Q: The target is bleomycin resistance protein. Where does this minibinder sit on it?

Target sequence: MSFRPPPVVPELDVADLGRSLAAYCDILGFRCHVARPEERFAYLIRGPVHLMLEEAAGPGRRFRTAPLEHPYGRGMNLQIEIPDVDTLHARVLASDLGIVIPLEERWYRQDDTEAGNRQFVLADPDGYLLRFFTGLGRRPWRAERAGP

Starting binder: SKKEELRRELRKLFRKLRKIVNKLLALVGDDDFDEDFMYAYLRKSAEGKSSSSSFDKLSSRGKRALFSPEGKKLQTQAHKIYREIVEVQRKLEQ

Here is the predicted structure of the unmutated complex.
């Protein structure tokens, strides 16, 4: 299977690349595809999910609109589909990563149907929010189900 | 603390599980069936649920390898570990 990056690959500035690599690779199931230590850069892959990490204080060009202050990534989150969110959730519970929203089930309307997600949200070491989910399929939308 | 002890036990169990998962992945030999699909399959099968979308992704050869004598032995080991993980997780979330 040849390497083919998806059309969008997020690049995250991180305070400490080593700490981030430990979190993403040892806890969250990413593998390091390419590392350039001289650039303080790593390219990570988890199935079809690609992500770049770059140490904010590292050499070379960094793309920032303002100085970074913890928590990073304010106003965004990354929604990541995986086959078994329950197993990952248990691995995160065994770690010191912060769970922001506990494991839940949410249904999202799309016209006359709704799509279900089993999901949770964690914060990575710099505060970037990751929303992992497993799809539950679709069902017809019914207004009476929207209440308790 | 009690929670820290439970976290250490859970990490130990996941290390054991990963070793078995890697052996199962090698046995199945299906490039499109990765670690995540194996975890999804093992979680469902450990709960006694035999059908799953993850199992359906396996080729016929992969399915036969999974139910070979070696595959069955590895699955039994993984199911025992998975049930222990569920129990430790239950205590941690109390």
């Amino acid at each position: 299977m040849s390497f083919r990056p998806p059309p969008v690959v997020p690049e995250l500035d991180v305070a400490d690349l080593g700490r981030s690599l430990a979190a993403y690779c040892d806890i969250l199931g990413f593998r390091c595809h390419v590392a350039r230590p001289e650039e303080r850069f790593a390219y990570l892959i988890r199935g079809p999910v690609h992500l770049m990490l770059e140490e904010a204080a590292g050499p070379g060009r960094r793309f920032r609109t303002a100085p970074l202050e913890h928590p990073y990534g304010r106003g965004m989150n990354l929604q990541i589909e995986i086959p078994d969110v329950d197993t990952l959730h248990a691995r995160v519970l065994a770690s010191d990563l912060g769970i922001v929203i506990p494991l839940e089930e949410r249904w999202y309307r799309q016209d006359d149907t709704e799509a279900g997600n089993r999901q949770f949200v964690l914060a990575d070491p710099d505060g970037y929010l990751l929303r992992f989910f497993t799809g539950l399929g679709r069902r017809p939308w019914r207004a009476e189900r929207a209440g308790p | 603390s009690k929670k820290e002890e439970l976290r250490r036990e859970l990490r130990k169990l996941f290390r054991k599980l990963r070793k078995i998962v890697n052996k199962l992945l090698a046995l199945v030999g299906d490039d499109d069936f990765d670690e995540d699909f194996m975890y999804a399959y093992l979680r469902k099968s450990a709960e006694g649920k035999s059908s799953s979308s993850s199992f359906d992704k396996l080729s016929s050869r992969g399915k036969r390898a999974l139910f070979s004598p070696e595959g069955k032995k590895l699955q039994t080991q993984a199911h025992k570990i998975y049930r222990e993980i569920v129990e430790v997780q239950r205590k941690l979330e109390q």

A: The site is a target helix running from D86 to A94, its flanking loops, and nearby R46 and G47. The binder faces it with helices 1, 2 and 5. All structures and binding effects here are computed, not measured. Each variant is built on and compared with the reference, the best design so far.

Q: What does E93Q do in binder helix 5?

A: Computed binding goes down. Glutamate and glutamine both rest against target L93, so the contacts don't explain the cost of removing the charge.

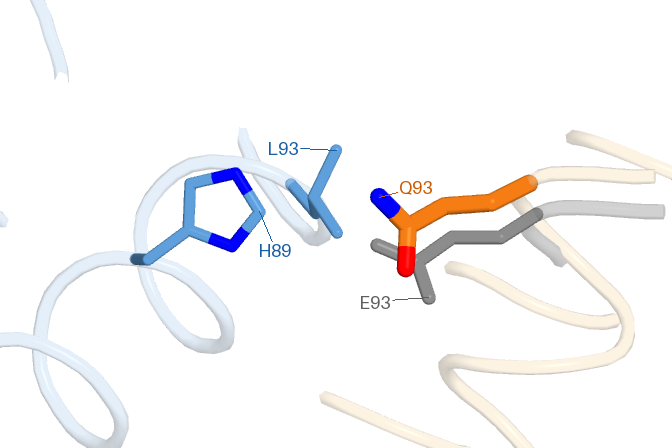
E93Q near target H89 and L93, with the old side chain gray, the new one orange and target residues blue. These views use one predicted model apiece and draw its polar contacts as dashes; only those that persist from model to model count as bonds in the text.

Q: What about D36W+E93G?

A: The pair sends computed binding down. In the reference, D36 in helix 2 forms a salt bridge with target R46 and touches target P83, while E93 meets target L93. The variant has no reliable placement, and either substitution could be responsible.

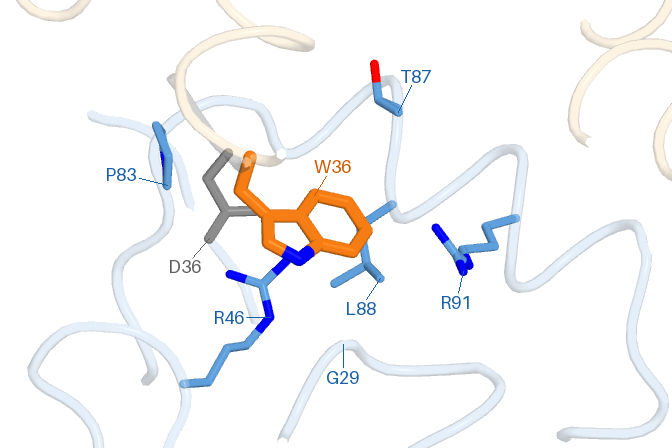
D36W with target residues including R46 and P83.

Q: And R43P, in helix 2?

A: Computed binding goes down sharply. R43 lies against target D84 and D86, making a salt bridge to the latter. The new arrangement is uncertain, but proline removes the charge and may also distort the helix.

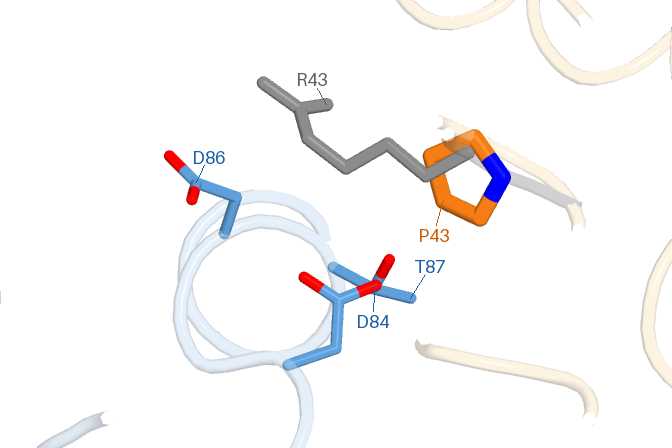
R43P laid onto the reference's pose, with target D84, D86 and T87.

Q: How does Y39N+L92I fare?

A: It takes computed binding down. Binder Y39 normally leans on target T87, and binder L92 on target L93. A smaller polar residue and a differently branched one may fit less well, though their contacts are unresolved and their effects can't be separated.

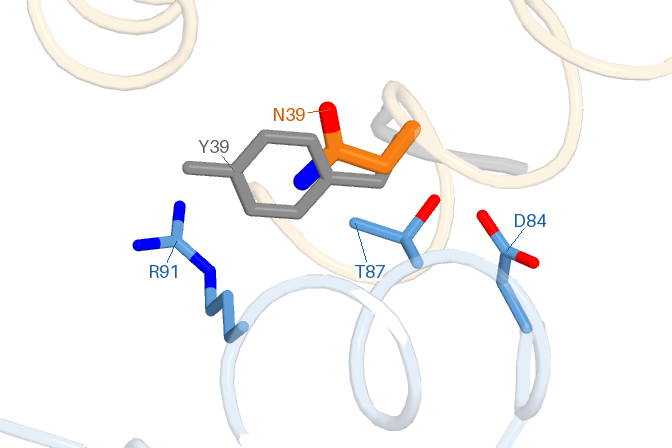
Y39N with target D84, T87 and R91.

Q: What happens with D36A alone?

A: Computed binding goes far down, leaving no dependable model of the complex. Alanine cannot keep the salt bridge to target R46. Both variants that remove this aspartate lose ground, which suggests that the charge pairing matters.

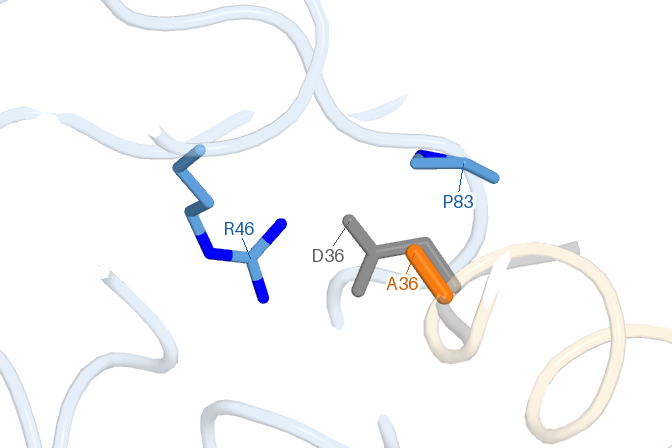
D36A with target R46 and P83.

Q: And L92T, in helix 5?

A: Computed binding goes down steeply. The binder's leucine makes a hydrophobic contact with target L93, and where threonine would sit is unclear. Like isoleucine, it branches close to the backbone, which may suit both the helix and this contact poorly.

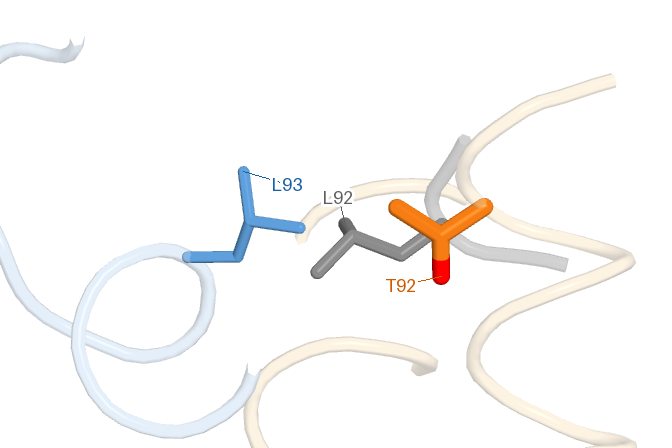
L92T with target L93.

Q: What comes of L10R+A40H?

A: Computed binding goes down by a wide margin. L10 in helix 1 meets target A94, and A40 in helix 2 sits against target P83 and D84. Larger polar side chains may crowd these spots, but the variant can't be placed reliably and neither substitution is isolated.

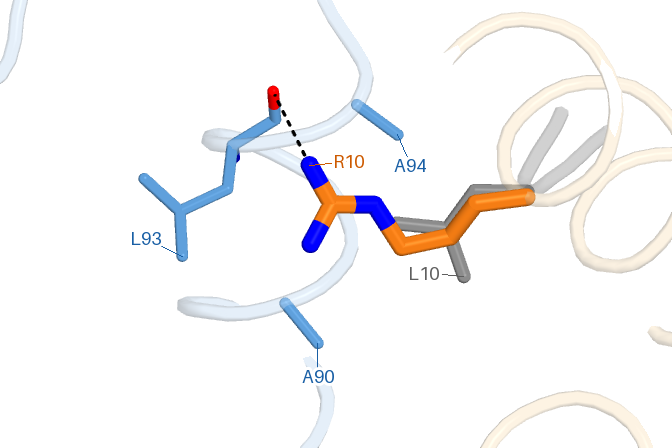
L10R with target A90, L93 and A94.

Q: What does Q89R do in helix 5?

A: Computed binding holds about level, so the reference stays. Arginine keeps glutamine's contacts with target A90 and L93 and adds a hydrogen bond to target H89. It also approaches target R118, whose like charge may cancel the benefit.

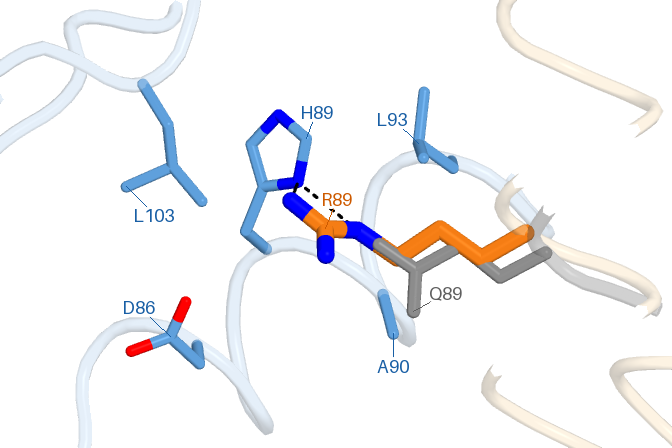
Q89R with target residues including H89, A90 and L93.

Q: And Y82L, in the same helix?

A: Computed binding is essentially unchanged, and the substitution isn't kept. Tyrosine's hydrogen bond to target T87 disappears, and leucine finds no lasting partner. Meanwhile binder Y39 reaches target D84, and binder R43 trades its salt bridge with target D86 for a hydrogen bond to T87. That rearrangement may compensate.

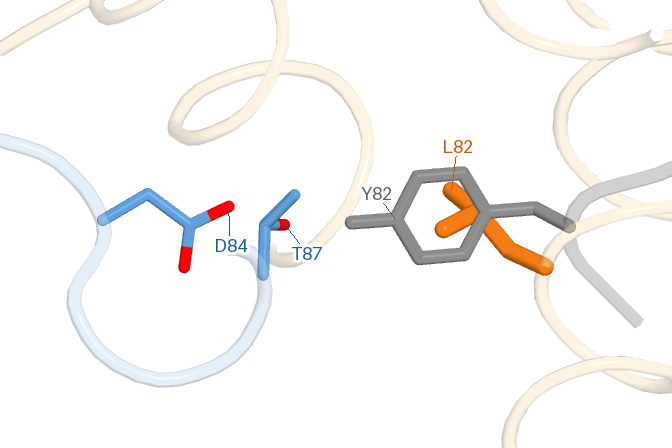
Y82L with target D84 and T87.

Q: What about D34E, in a binder loop?

A: Computed binding stays about the same, and D34 remains. Aspartate only grazes target G47, and glutamate brushes target G47 and P48. Lengthening an acid at the rim appears to matter little.

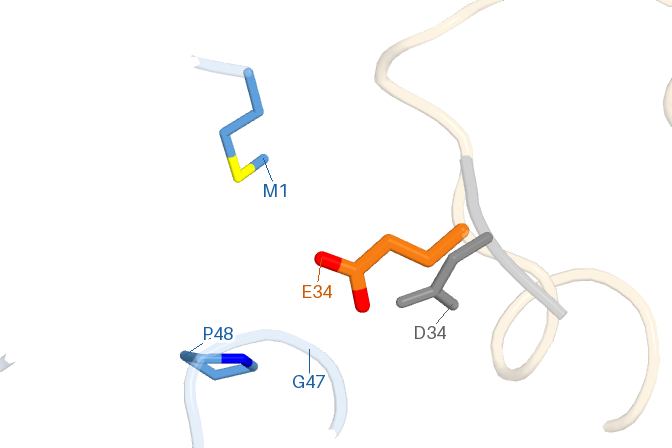
D34E with target M1, G47 and P48.

Q: How does R43T turn out?

A: Computed binding goes down heavily, with no trustworthy bound structure. Threonine is short and neutral, so it cannot reproduce arginine's pairing with target D86. This suggests that proline's effect involved more than helix distortion.

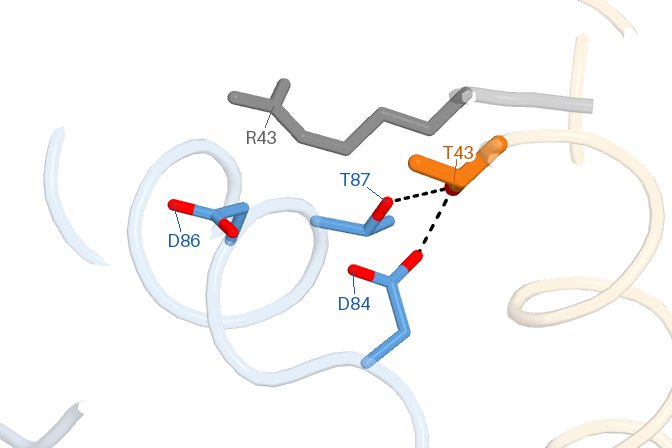
R43T with target D84, D86 and T87.

Q: And Y39A?

A: Down goes computed binding. Alanine removes the ring that lay against target T87. Its own position is uncertain, but this single substitution suggests that the tyrosine side chain contributes.

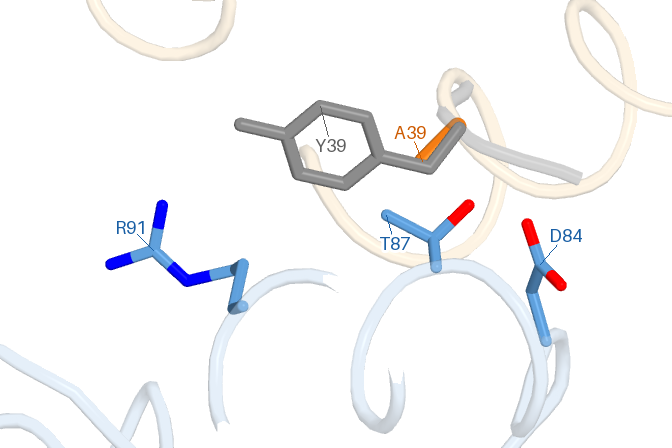
Y39A with target D84, T87 and R91.

Q: What does F14W+R18F do in helix 1?

A: It drives computed binding far down. Binder F14 nestles among target T87, A90 and R91, while binder R18 sits near the like charge of R91. Any relief from removing that charge may be outweighed by added aromatic bulk, but the new contacts are unknown and neither substitution can be singled out.

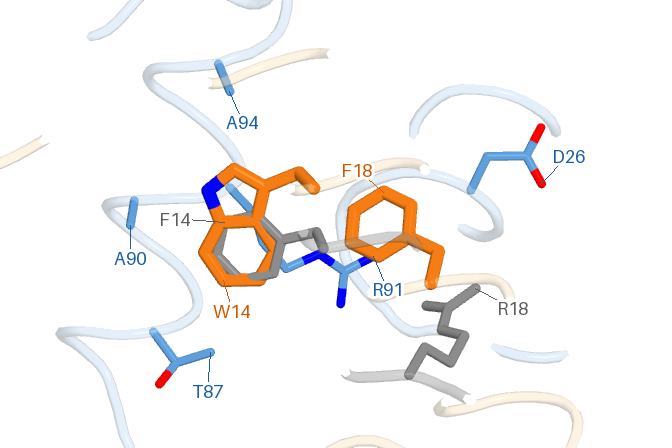
F14W+R18F with target residues including T87, A90 and R91.

Q: What about R18K+R43K?

A: Computed binding goes down, although both charges are preserved. The variant's placement is unsettled. Lysine may not match arginine's broad hydrogen-bonding group beside target D84 and D86, but the substitution near target R91 could also contribute.

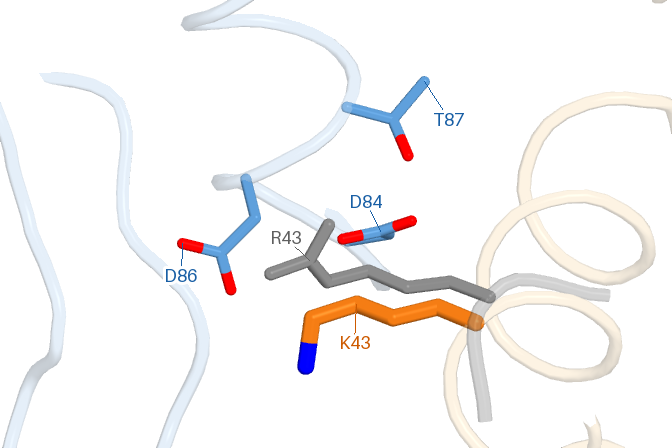
R43K with target D84, D86 and T87.

Q: And F37D+Y39F, in helix 2?

A: This pair brings computed binding down. Binder F37 covers target P83, which aspartate only skims, while F39 keeps tyrosine's contact with target T87. Lost hydrophobic packing on the proline is a plausible cause, though the missing tyrosine hydroxyl can't be excluded.

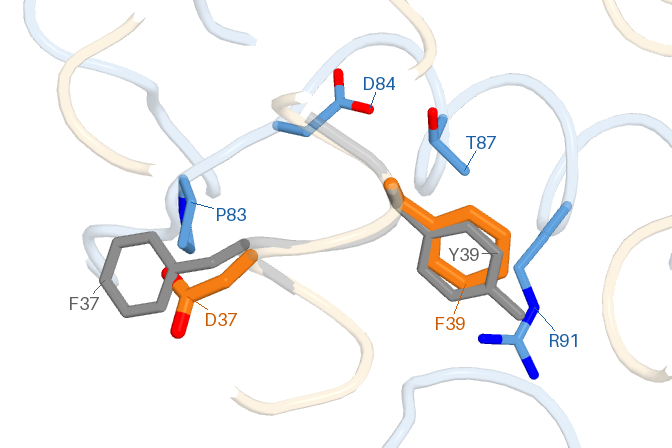
F37D+Y39F with target P83, D84, T87 and R91.

Q: How does Q89A fare?

A: Computed binding goes up, and this variant becomes the reference. Glutamine lay against target A90 and L93, whereas alanine hardly reaches them, so the contacts alone don't explain the gain. Alanine favors helices and may spare the interface from accommodating a long, flexible side chain such as glutamine or arginine.

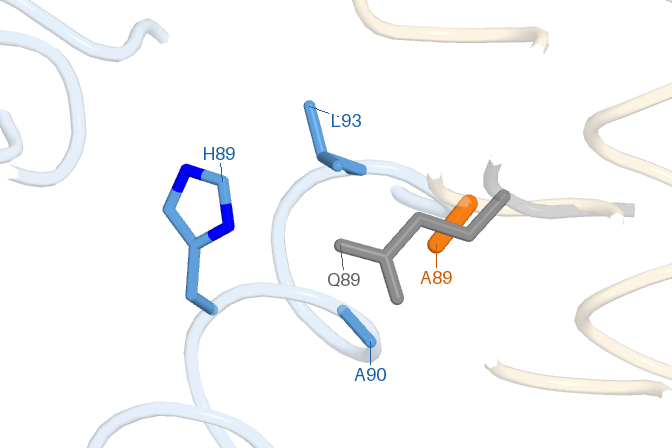
Q89A with target H89, A90 and L93.

Q: What happens with R7K+E93Q?

A: Computed binding goes up, and both substitutions join Q89A in the reference. In helix 1, position 7 keeps touching target A94, but its hydrogen bond moves from the backbone of target L93 to that of S95. Binder E93, which touched target H89 and L93 after Q89A, gives way to a glutamine touching only L93. E93Q alone was unfavorable earlier, but the background has changed, so the credit can't be assigned to R7K alone.

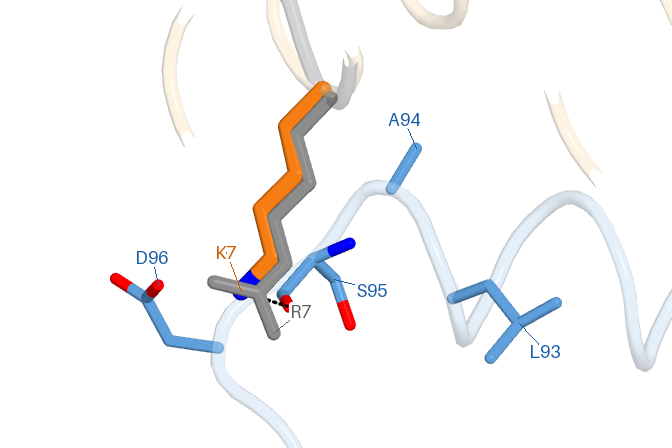
R7K with target L93, A94, S95 and D96.

Q: And R18D, in helix 1?

A: Computed binding goes up sharply, making this variant the reference. Arginine held a positive charge near target R91, and aspartate forms a salt bridge with it instead. Turning repulsion into attraction is the likely reason. Neither phenylalanine nor lysine, each tried here alongside another substitution, could offer that pairing.

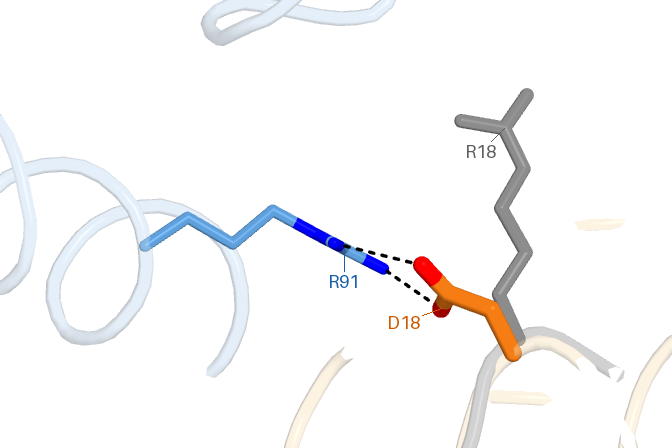
R18D with target R91.

Q: Which design is best overall?

A: The one carrying R7K+R18D+Q89A+E93Q. Its computed binding is far above that of the start, and its interface is predicted with confidence.

Final binder: SKKEELKRELRKLFRKLDKIVNKLLALVGDDDFDEDFMYAYLRKSAEGKSSSSSFDKLSSRGKRALFSPEGKKLQTQAHKIYREIVEVARKLQQ

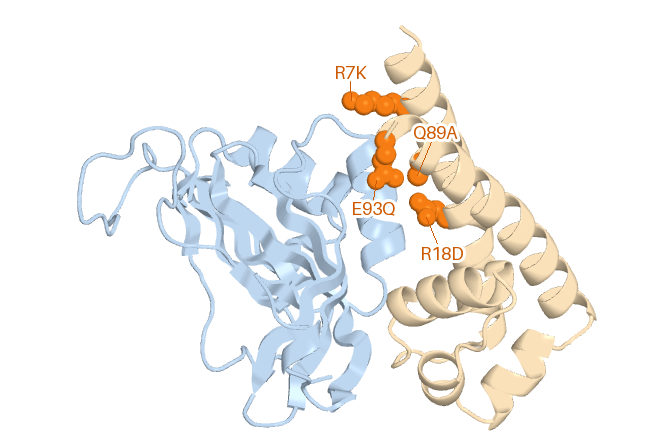
The final complex, with the target pale blue, the binder pale orange and side chains that differ from the start as orange spheres.

Q: What does this target want from a binder?

A: The predictions favor complementary charges around a hydrophobic center. That means aspartate at binder 18 for target R91, aspartate at 36 for target R46, and arginine at 43, which bridges to both target D84 and D86 in the final model. There, binder K7 also pairs with target D96, and K7 and R11 hydrogen-bond to the target backbone at the end of its helix.

For packing, they favor keeping binder F14 against the target helix, leucines at 10 and 92 around target L93, and F37 on target P83, although of these only position 92 is changed in isolation. Tyrosine suits binder 39, where it ends up hydrogen-bonded to target R91. Alanine suits 89 and fits against target D84 at 40, while 34 and 82 tolerate the substitutions tried.

The predictions disfavor a positive charge facing target R91, losing the charges at binder 36 or 43, shrinking 39, and threonine at 92. Paired substitutions also suggest caution with extra bulk at 10, 14 and 40.